# Replacing Residues in a Minibinder Against RraB

The target is the ribonuclease E inhibitor RraB from Pseudomonas.

Target sequence: MKFPNDENGDVLRRMQESGFDFSKEYVFDYYHIFDSESTAQQFATMLQKHRIHAEVQPNKDSKWDVVVKIMHLPTHNEITEWEIDLEAGAKKFGGLKDGWGVMQE

Starting binder sequence: MREEYVAPVDPGAPLEDVEEAARPYVPDVDVEEGREILREAFPEGREPTPEEAAEAFRRAGFRPLAVLWRLSERLKAIFEILIVVRDEEGR

Folding the sequences together gives this model.
């Protein structure tokens, strides 16, 4: 399987080389950083109105993470489209995207 | 409850960054022992595969639980982090 030559493609290519199982759905965590709890909660509330699961957490830098959890297949299109859509939403409340994560057990 | 430990597959990854990347998934992060195990097993500094890393940890008395893949723009890095627990005697 070939991936685009961008940051997401680089991660997916490393995952492929390491034997990651691309045939399954996983919960992907999409990270966003906010300067205040109040704006983080506003973003999370907006997501909940769209039935999207999000968790608000303090982080080590005295800022606030909003972690958005989406179950989908590990494809470049899914990851990139979710990043773009969530970044647009976060920006309305002053948030910045901070990549994503996935765990294979 | 067993404590979970993390080990970066890249033995040269800054431990502070590995702890930060793993913290949302592993509340009690200990990366220093993991780094030493990997450096002993792969002294040339070559990045092992996750399976090679898992085997080194099994020999050192750990049991692999999961692999975390994380991209962080704040940390400007891609993380491949093996999550392990200390094995019980008599396995």
């Amino acid at each position: 399987m070939k991936f685009p030559n961008d940051e997401n493609g680089d991660v997916l290519r490393r995952m492929q080389e390491s034997g990651f199982d691309f045939s399954k759905e996983y919960v992907f965590d999409y990270y966003h950083i906010f300067d205040s709890e109040s704006t983080a909660q506003q973003f999370a509330t907006m997501l909940q109105k769209h039935r999207i699961h999000a968790e608000v957490q303090p982080n080590k830098d005295s800022k606030w993470d909003v972690v958005v959890k989406i179950m989908h297949l590990p494809t470049h299109n899914e990851i990139t489209e979710w990043e773009i859509d969530l970044e647009a939403g976060a920006k309305k409340f002053g948030g910045l995207k901070d990549g994503w994560g996935v765990m294979q057990e | 409850m067993r404590e979970e430990y993390v080990a970066p597959v890249d033995p040269g990854a800054p431990l502070e960054d590995v702890e930060e990347a793993a913290r949302p998934y592993v509340p009690d992060v200990d990366v220093e022992e993991g780094r030493e195990i990997l450096r002993e097993a792969f002294p040339e500094g070559r990045e092992p595969t996750p399976e090679e890393a898992a085997e080194a940890f099994r020999r050192a008395g750990f049991r692999p639980l999961a692999v975390l893949w994380r991209l962080s723009e704040r940390l400007k890095a891609i993380f491949e982090i093996l999550i392990v627990v200390r094995d019980e005697e008599g396995r």

The structures and the effects on binding described here all came from a prediction model; they are reasonable guesses, not measurements, and whether any of these designs really binds is unknown.

## Step 1: E20D, R70G, R74Y

Three replacements were made together on the starting design, the first running best: E20D in helix 1, R70G in strand 2 and R74Y in the loop after it. The combination was strongly disfavored by the calculation, so the starting design stayed. Asp20 gained a salt bridge with the target's Lys60. However, Arg70 and Arg74 had both formed salt bridges with the target's Asp98, and neither Gly70 nor Tyr74 could. Losing two positive charges beside an acidic residue probably hurt, though the shares cannot be separated.

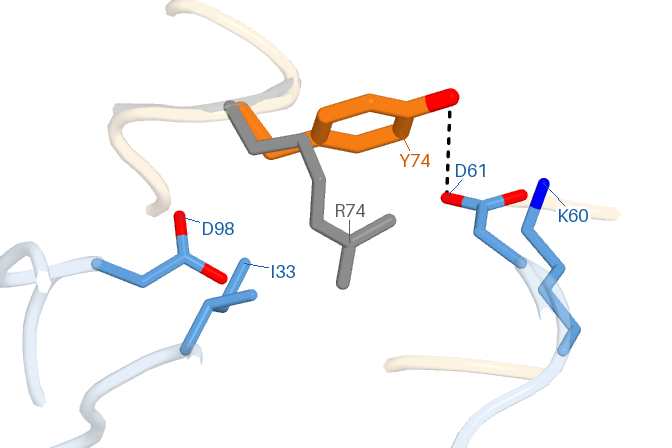
Close-up of R74Y, with the old side chain gray, the new one orange, and the target's Ile33, Lys60, Asp61 and Asp98 blue. These views use one predicted model apiece and draw its polar contacts as dashes; some don't hold up in repeat predictions, and the text doesn't count them.

## Step 2: W69Y

A single replacement, W69Y, was made in the middle of strand 2. It was favored by the calculation and became the running best. Trp69 had packed against the target's Arg14, Met15, Ser18 and Phe20. Tyr69 kept all of these but Arg14, along with the backbone pairing to Val102. The contacts do not explain the gain; they show only that a smaller aromatic ring still filled most of the site.

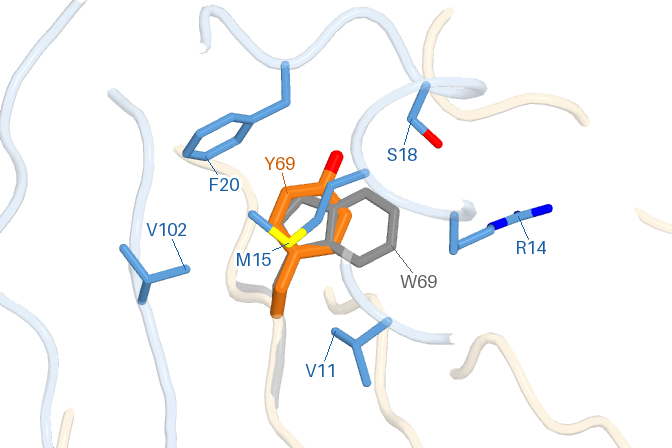
Close-up of W69Y beside the target's Arg14, Met15, Ser18, Phe20 and Val102.

## Step 3: L68Y, L71I, E80G

Two replacements in strand 2, L68Y and L71I, were joined by E80G in strand 3. Together they made the modelled interaction weaker, and the step 2 design was kept. Tyr68 gained hydrogen bonds to the target's Asp29 and Tyr31, and Ile71 still packed on Val11. Glu80, in contrast, had held the target's Arg14 in a salt bridge and hydrogen-bonded to Ser18, while Gly80 has no side chain to do either. That loss is a likely contributor, but not a proven one.

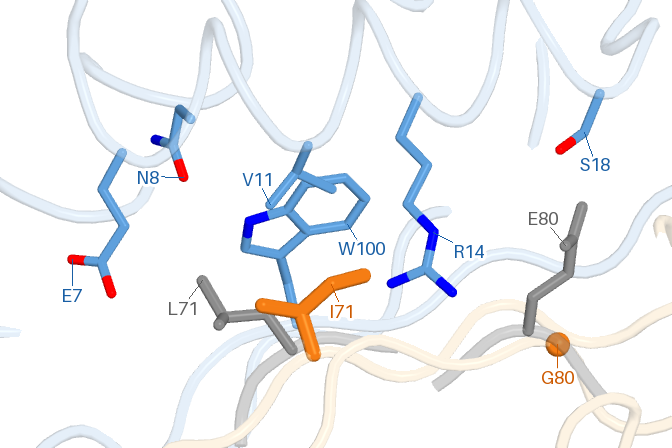
Close-up of L71I and E80G, with the target's Val11, Arg14, Ser18 and Trp100 among the residues drawn.

## Step 4: E47Q

Only the loop residue Glu47 was changed, to glutamine. The calculation saw practically no difference, and the running best was left as it was. Glu47 had formed a salt bridge with the target's Arg14; the neutral Gln47 made only slight contact with it. This charge pair therefore seems to count for little in the model.

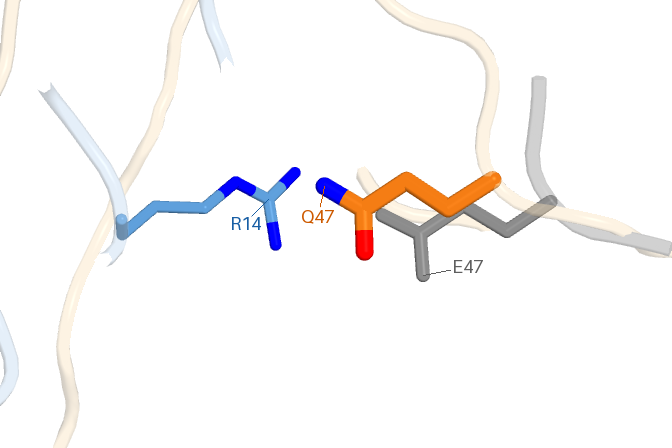
Close-up of E47Q beside the target's Arg14.

## Step 5: V67H, Y69W, E80K

V67H and Y69W in strand 2 were combined with E80K in strand 3, the second of these restoring the starting residue. The modelled interaction became much weaker, and the set was dropped. The whole binder shifted on the target. His67 found new contacts with Tyr31 and Gly99, but Trp69 lost its packing on Met15, Ser18 and Phe20. Lys80 no longer touched the target, plausibly because its positive charge does not suit a place beside Arg14.

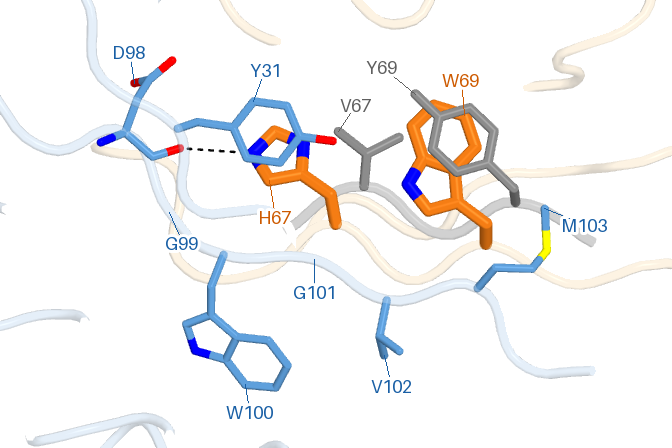
Close-up of Y69W and V67H, with the old binder laid onto the new pose and the target's Tyr31, Asp98, Trp100, Val102 and Met103 among the residues drawn.

## Step 6: E80D

This replacement, E80D, kept the negative charge in strand 3 but shortened the side chain. It was disfavored by the calculation, and Glu80 stayed. Asp80 still formed the salt bridge with the target's Arg14 but lost the hydrogen bond to Ser18. The binder's Leu71 also lost its packing on Val11. The shorter side chain probably could not serve both target residues at once.

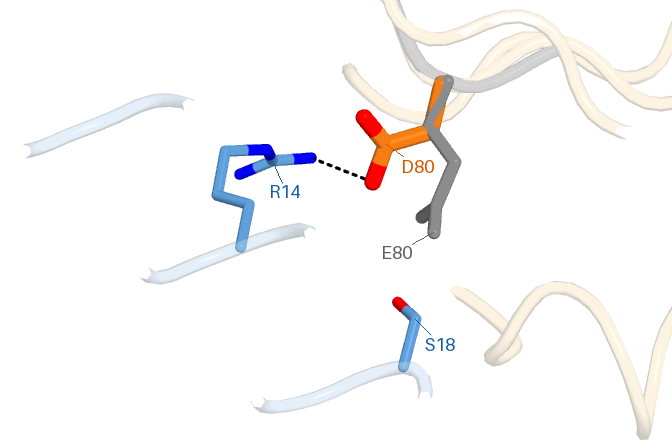
Close-up of E80D beside the target's Arg14 and Ser18.

## Step 7: Y69R

Tyr69 in strand 2 was replaced alone, by arginine. The calculation strongly disfavored the change, and Tyr69 was retained. Arg69 still packed on the target's Met15 and Phe20, and gained hydrogen bonds to Ser18 and Gln104. These evidently did not make up for the lost aromatic ring; a charged, flexible chain is probably a poorer partner for this partly greasy patch.

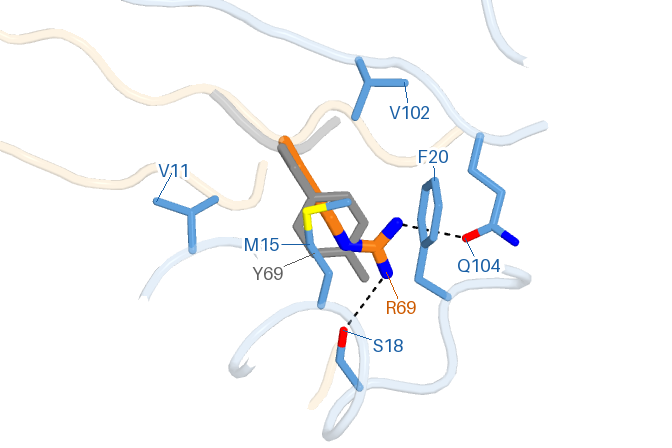
Close-up of Y69R, with the target's Met15, Ser18, Phe20, Val102 and Gln104 among the residues drawn.

## Step 8: V9Q, L68A, Y69A

V9Q in an early loop was tried with L68A and Y69A in strand 2. The result was a much weaker modelled interaction, and the running best did not change. Gln9 packed on the target's Arg14 and Ala68 on Met103, but Ala69 kept only Met15 of the three residues Tyr69 had packed against. The binder's Arg70 also lost its salt bridge with Asp98. The small Ala69 probably left space unfilled, though the three effects are mixed.

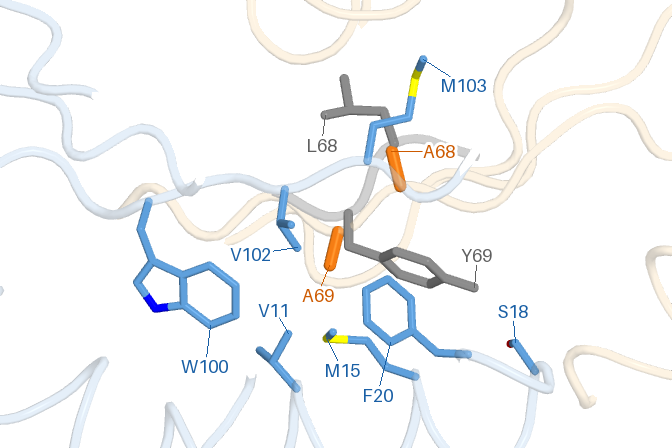
Close-up of Y69A and L68A, with the target's Met15, Ser18, Phe20, Val102 and Met103 among the residues drawn.

## Step 9: Y25L, A66N, R70V

Y25L in helix 1 was combined with A66N and R70V in strand 2. As a set they were disfavored by the calculation and not carried forward. Tyr25 had hydrogen-bonded to the target's Asp29 and Tyr31, which the nonpolar Leu25 cannot do through its side chain. Asn66 lost packing on Glu105, and Val70 lost the salt bridge with Asp98. Lost polar contacts are a reasonable explanation, without showing which mattered most.

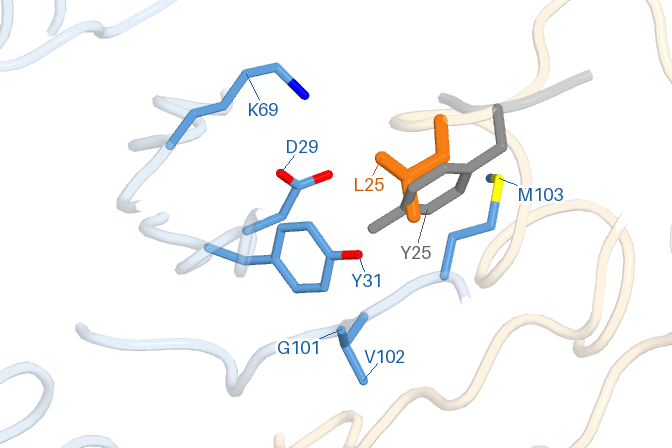
Close-up of Y25L, with the target's Asp29, Tyr31 and Met103 among the residues drawn.

## Step 10: R70Y

Here R70Y, in strand 2, was tested by itself. The modelled interaction got weaker, so Arg70 remained. Tyr70 packed on the target's Tyr31 and Trp100, yet it could not replace the salt bridge to Asp98, and the binder's Ser72 lost its hydrogen bond to the same aspartate. Here, positive charge appears to be worth more than an aromatic ring.

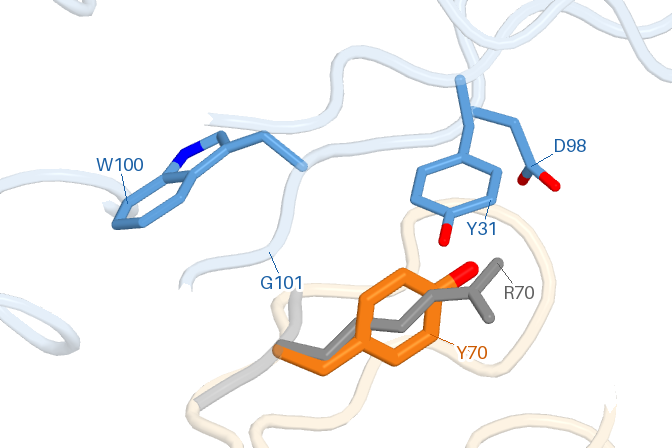
Close-up of R70Y beside the target's Tyr31, Asp98, Trp100 and Gly101.

## Step 11: E20Y, Y69W, E80F

E20Y in helix 1, Y69W in strand 2 and E80F in strand 3 were introduced together. The calculation strongly disfavored them, and the step 2 design was still the one to beat. Tyr20 exchanged packing on the target's Lys60 for a hydrogen bond to Asp98. Trp69 regained Arg14, but Phe80 lost both the salt bridge to Arg14 and the hydrogen bond to Ser18. An uncharged ring is a poor substitute for an acid there, which may account for part of the drop.

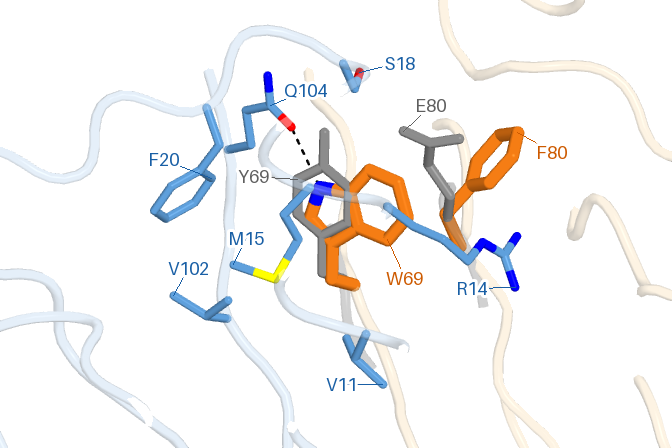
Close-up of Y69W and E80F, with the target's Arg14, Met15, Ser18, Phe20 and Gln104 among the residues drawn.

## Step 12: E20D, A21V, P50L

E20D and A21V in helix 1 were paired with P50L in helix 3. The modelled interaction got stronger, and this design became the running best. Asp20 kept its packing on the target's Lys60 and added a salt bridge. Residue 21 touched nothing on the target before or after, and Leu50 packed on Ser18 just as Pro50 had. The new pairing of opposite charges may have helped, but the gain belongs to the set.

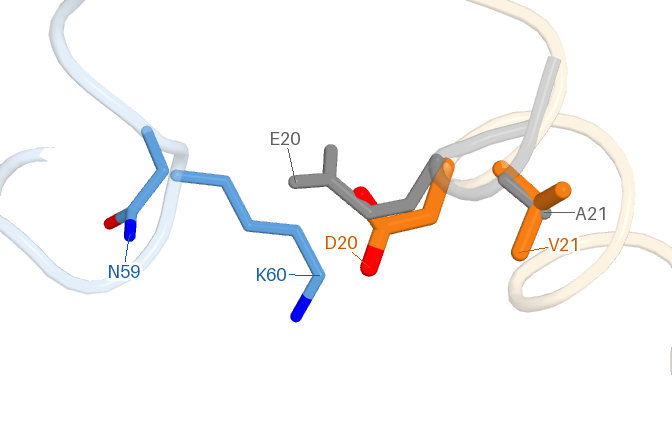
Close-up of E20D and A21V beside the target's Asn59 and Lys60.

## Step 13: E36R, F57L, A77R

E36R in helix 2, F57L in helix 3 and A77R in strand 3 were added to the step 12 design. They were favored by the calculation, and the result became the new running best. None of the three positions had a steady contact with the target before or after, so the contacts do not explain the gain. An effect within the binder itself is possible.

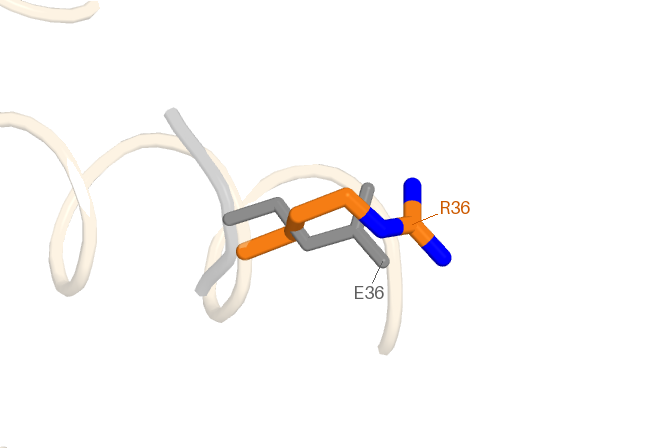
Close-up of E36R, with no target residue close enough to be drawn.

## Step 14: V26P, Y69W, L71H

V26P, in a loop, was combined with Y69W and L71H in strand 2. The modelled interaction became much weaker, and the step 13 design was kept. Residue 26 did not touch the target in either version. Trp69 regained packing on Arg14 and Ser18, while His71 packed on Glu7 and Val11. The binder's Tyr25 lost its hydrogen bond to Tyr31. A more polar side chain against Val11 may have been part of the problem.

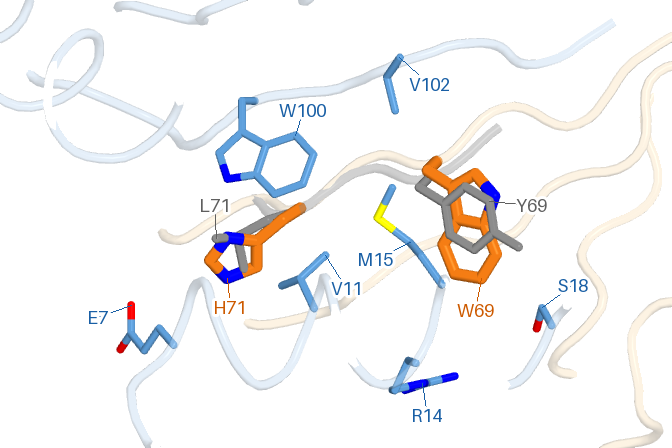
Close-up of Y69W and L71H, with the target's Glu7, Val11, Arg14, Ser18 and Val102 among the residues drawn.

## Step 15: V9I, E73D, E80Q

V9I and E73D, both in loops, were made along with E80Q in strand 3. The calculation placed the set about level with the running best, which was not replaced. Asp73 gained a salt bridge with the target's Lys97. Gln80 gave up the one to Arg14 but kept hydrogen bonds to Arg14 and Ser18. Those retained bonds may have softened the loss of charge, though offsetting effects cannot be ruled out.

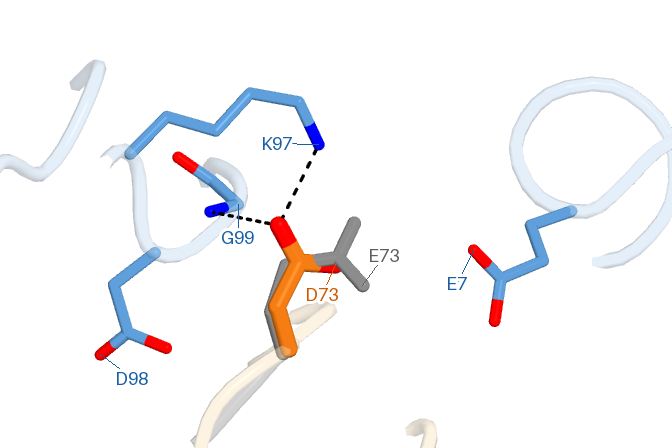
Close-up of E73D beside the target's Glu7, Lys97, Asp98 and Gly99.

## Step 16: A66L, L68F, R70W

Three larger side chains entered strand 2: A66L, L68F and R70W. Their combination was strongly disfavored by the calculation, and nothing was carried forward. Leu66 kept its packing on the target's Met103 and Glu105, and Phe68 added packing on Gly101, Val102 and Met103. Trp70, however, lost the salt bridge to Asp98 and made only slight contacts. Bulk without positive charge was probably a bad exchange at that position.

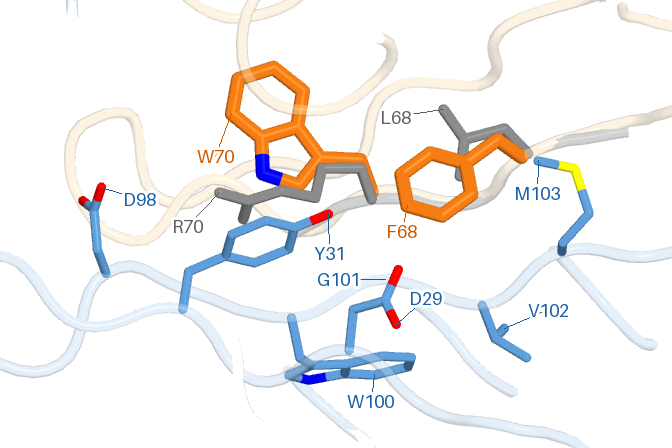
Close-up of R70W and L68F, with the target's Tyr31, Asp98, Gly101, Val102 and Met103 among the residues drawn.

## Step 17: V21I, Y69K, L71F

V21I in helix 1 was joined by Y69K and L71F in strand 2. The modelled interaction got weaker, and the running best held. Ile21 made no contact with the target. Phe71 packed more widely, on Glu7, Val11, Gly99 and Trp100, while Lys69 kept Met15 and Phe20 but lost side-chain packing on Val102. Trading an aromatic ring for a charged chain at residue 69 may have outweighed the wider packing.

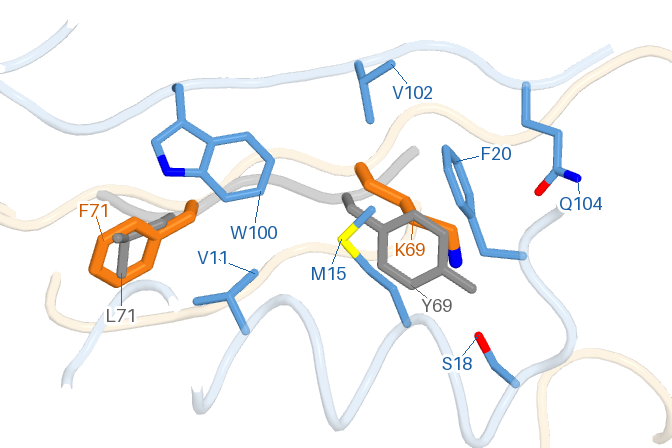
Close-up of Y69K and L71F, with the target's Val11, Met15, Phe20, Trp100 and Val102 among the residues drawn.

## Step 18: E47L, R70S, E73D

The loop replacements E47L and E73D accompanied R70S in strand 2. This set was disfavored by the calculation and set aside. Leu47 lost the salt bridge to the target's Arg14, and Asp73 gained one to Lys97. Ser70 hydrogen-bonded to the backbone of Trp100 but could not pair with Asp98 as Arg70 had. The missing positive charge is again a likely contributor.

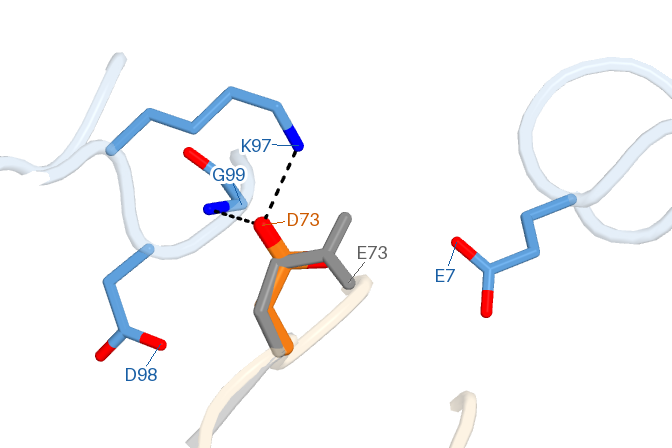
Close-up of E73D beside the target's Glu7, Lys97, Asp98 and Gly99.

## Step 19: V67T, R74W, I83R

V67T in strand 2, R74W in the following loop and I83R in strand 3 were made together. The calculation strongly disfavored them, and the model could not place the binder reliably, so the new contacts cannot be read. In the running best, Arg74 formed salt bridges with the target's Asp61 and Asp98, and Ile83 packed on Met103. Removing one charge and burying another may both have been harmful.

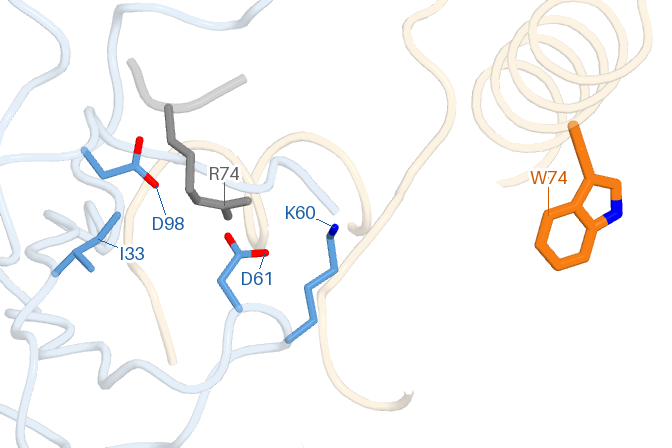
Close-up of R74W, with the variant laid onto the earlier design's pose and the target's Ile33, Lys60, Asp61 and Asp98 drawn.

## The overall best design

The step 13 design remained the best. It carried W69Y, E20D, A21V, P50L, E36R, F57L and A77R, and was strongly favored over the starting design by the calculation.

Final binder sequence: MREEYVAPVDPGAPLEDVEDVARPYVPDVDVEEGRRILREAFPEGREPTLEEAAEALRRAGFRPLAVLYRLSERLKRIFEILIVVRDEEGR

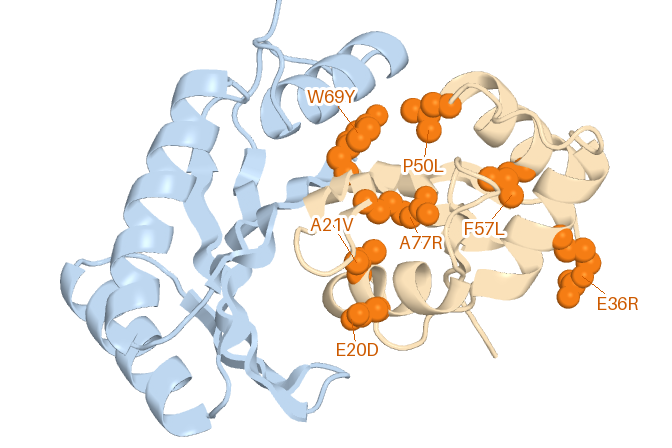
The whole final complex, with the target pale blue, the binder pale orange, and the side chains that differ from the start shown as orange spheres.

## What this target wants from a binder

The predictions favor a binder whose strand 2 pairs with the target's strand around Trp100 to Gln104, with side chains matched to the surface on either side.

Position 69 called for an aromatic residue. Tyrosine beat tryptophan when tested alone, and arginine alone was much worse; alanine and lysine also fared badly, but in mixed sets. Position 70 called for arginine, facing the target's Asp98. Tyrosine alone was worse, and every set that removed this charge lost ground. Arg74 probably plays a similar role near Asp61 and Asp98, though it was never tested alone.

Position 80 favored glutamate, long enough to reach both Arg14 and Ser18. Aspartate alone was worse, and glutamine was tolerated only within a set. Glu47 looked replaceable by glutamine. At position 20, an acid near Lys60 seems suitable, but aspartate appeared in both a losing and a winning set. Leucine at 71, against Val11, and tyrosine at 25, near Asp29 and Tyr31, were never improved upon, although their replacements always came with others.

The predictions advise against giving up positive charge near Asp98, placing it near Arg14, or trading the aromatic ring at 69 for a charged or very small side chain. New contacts alone were an unreliable guide: several sets gained some and still ranked lower, while step 13 improved without any at the changed positions.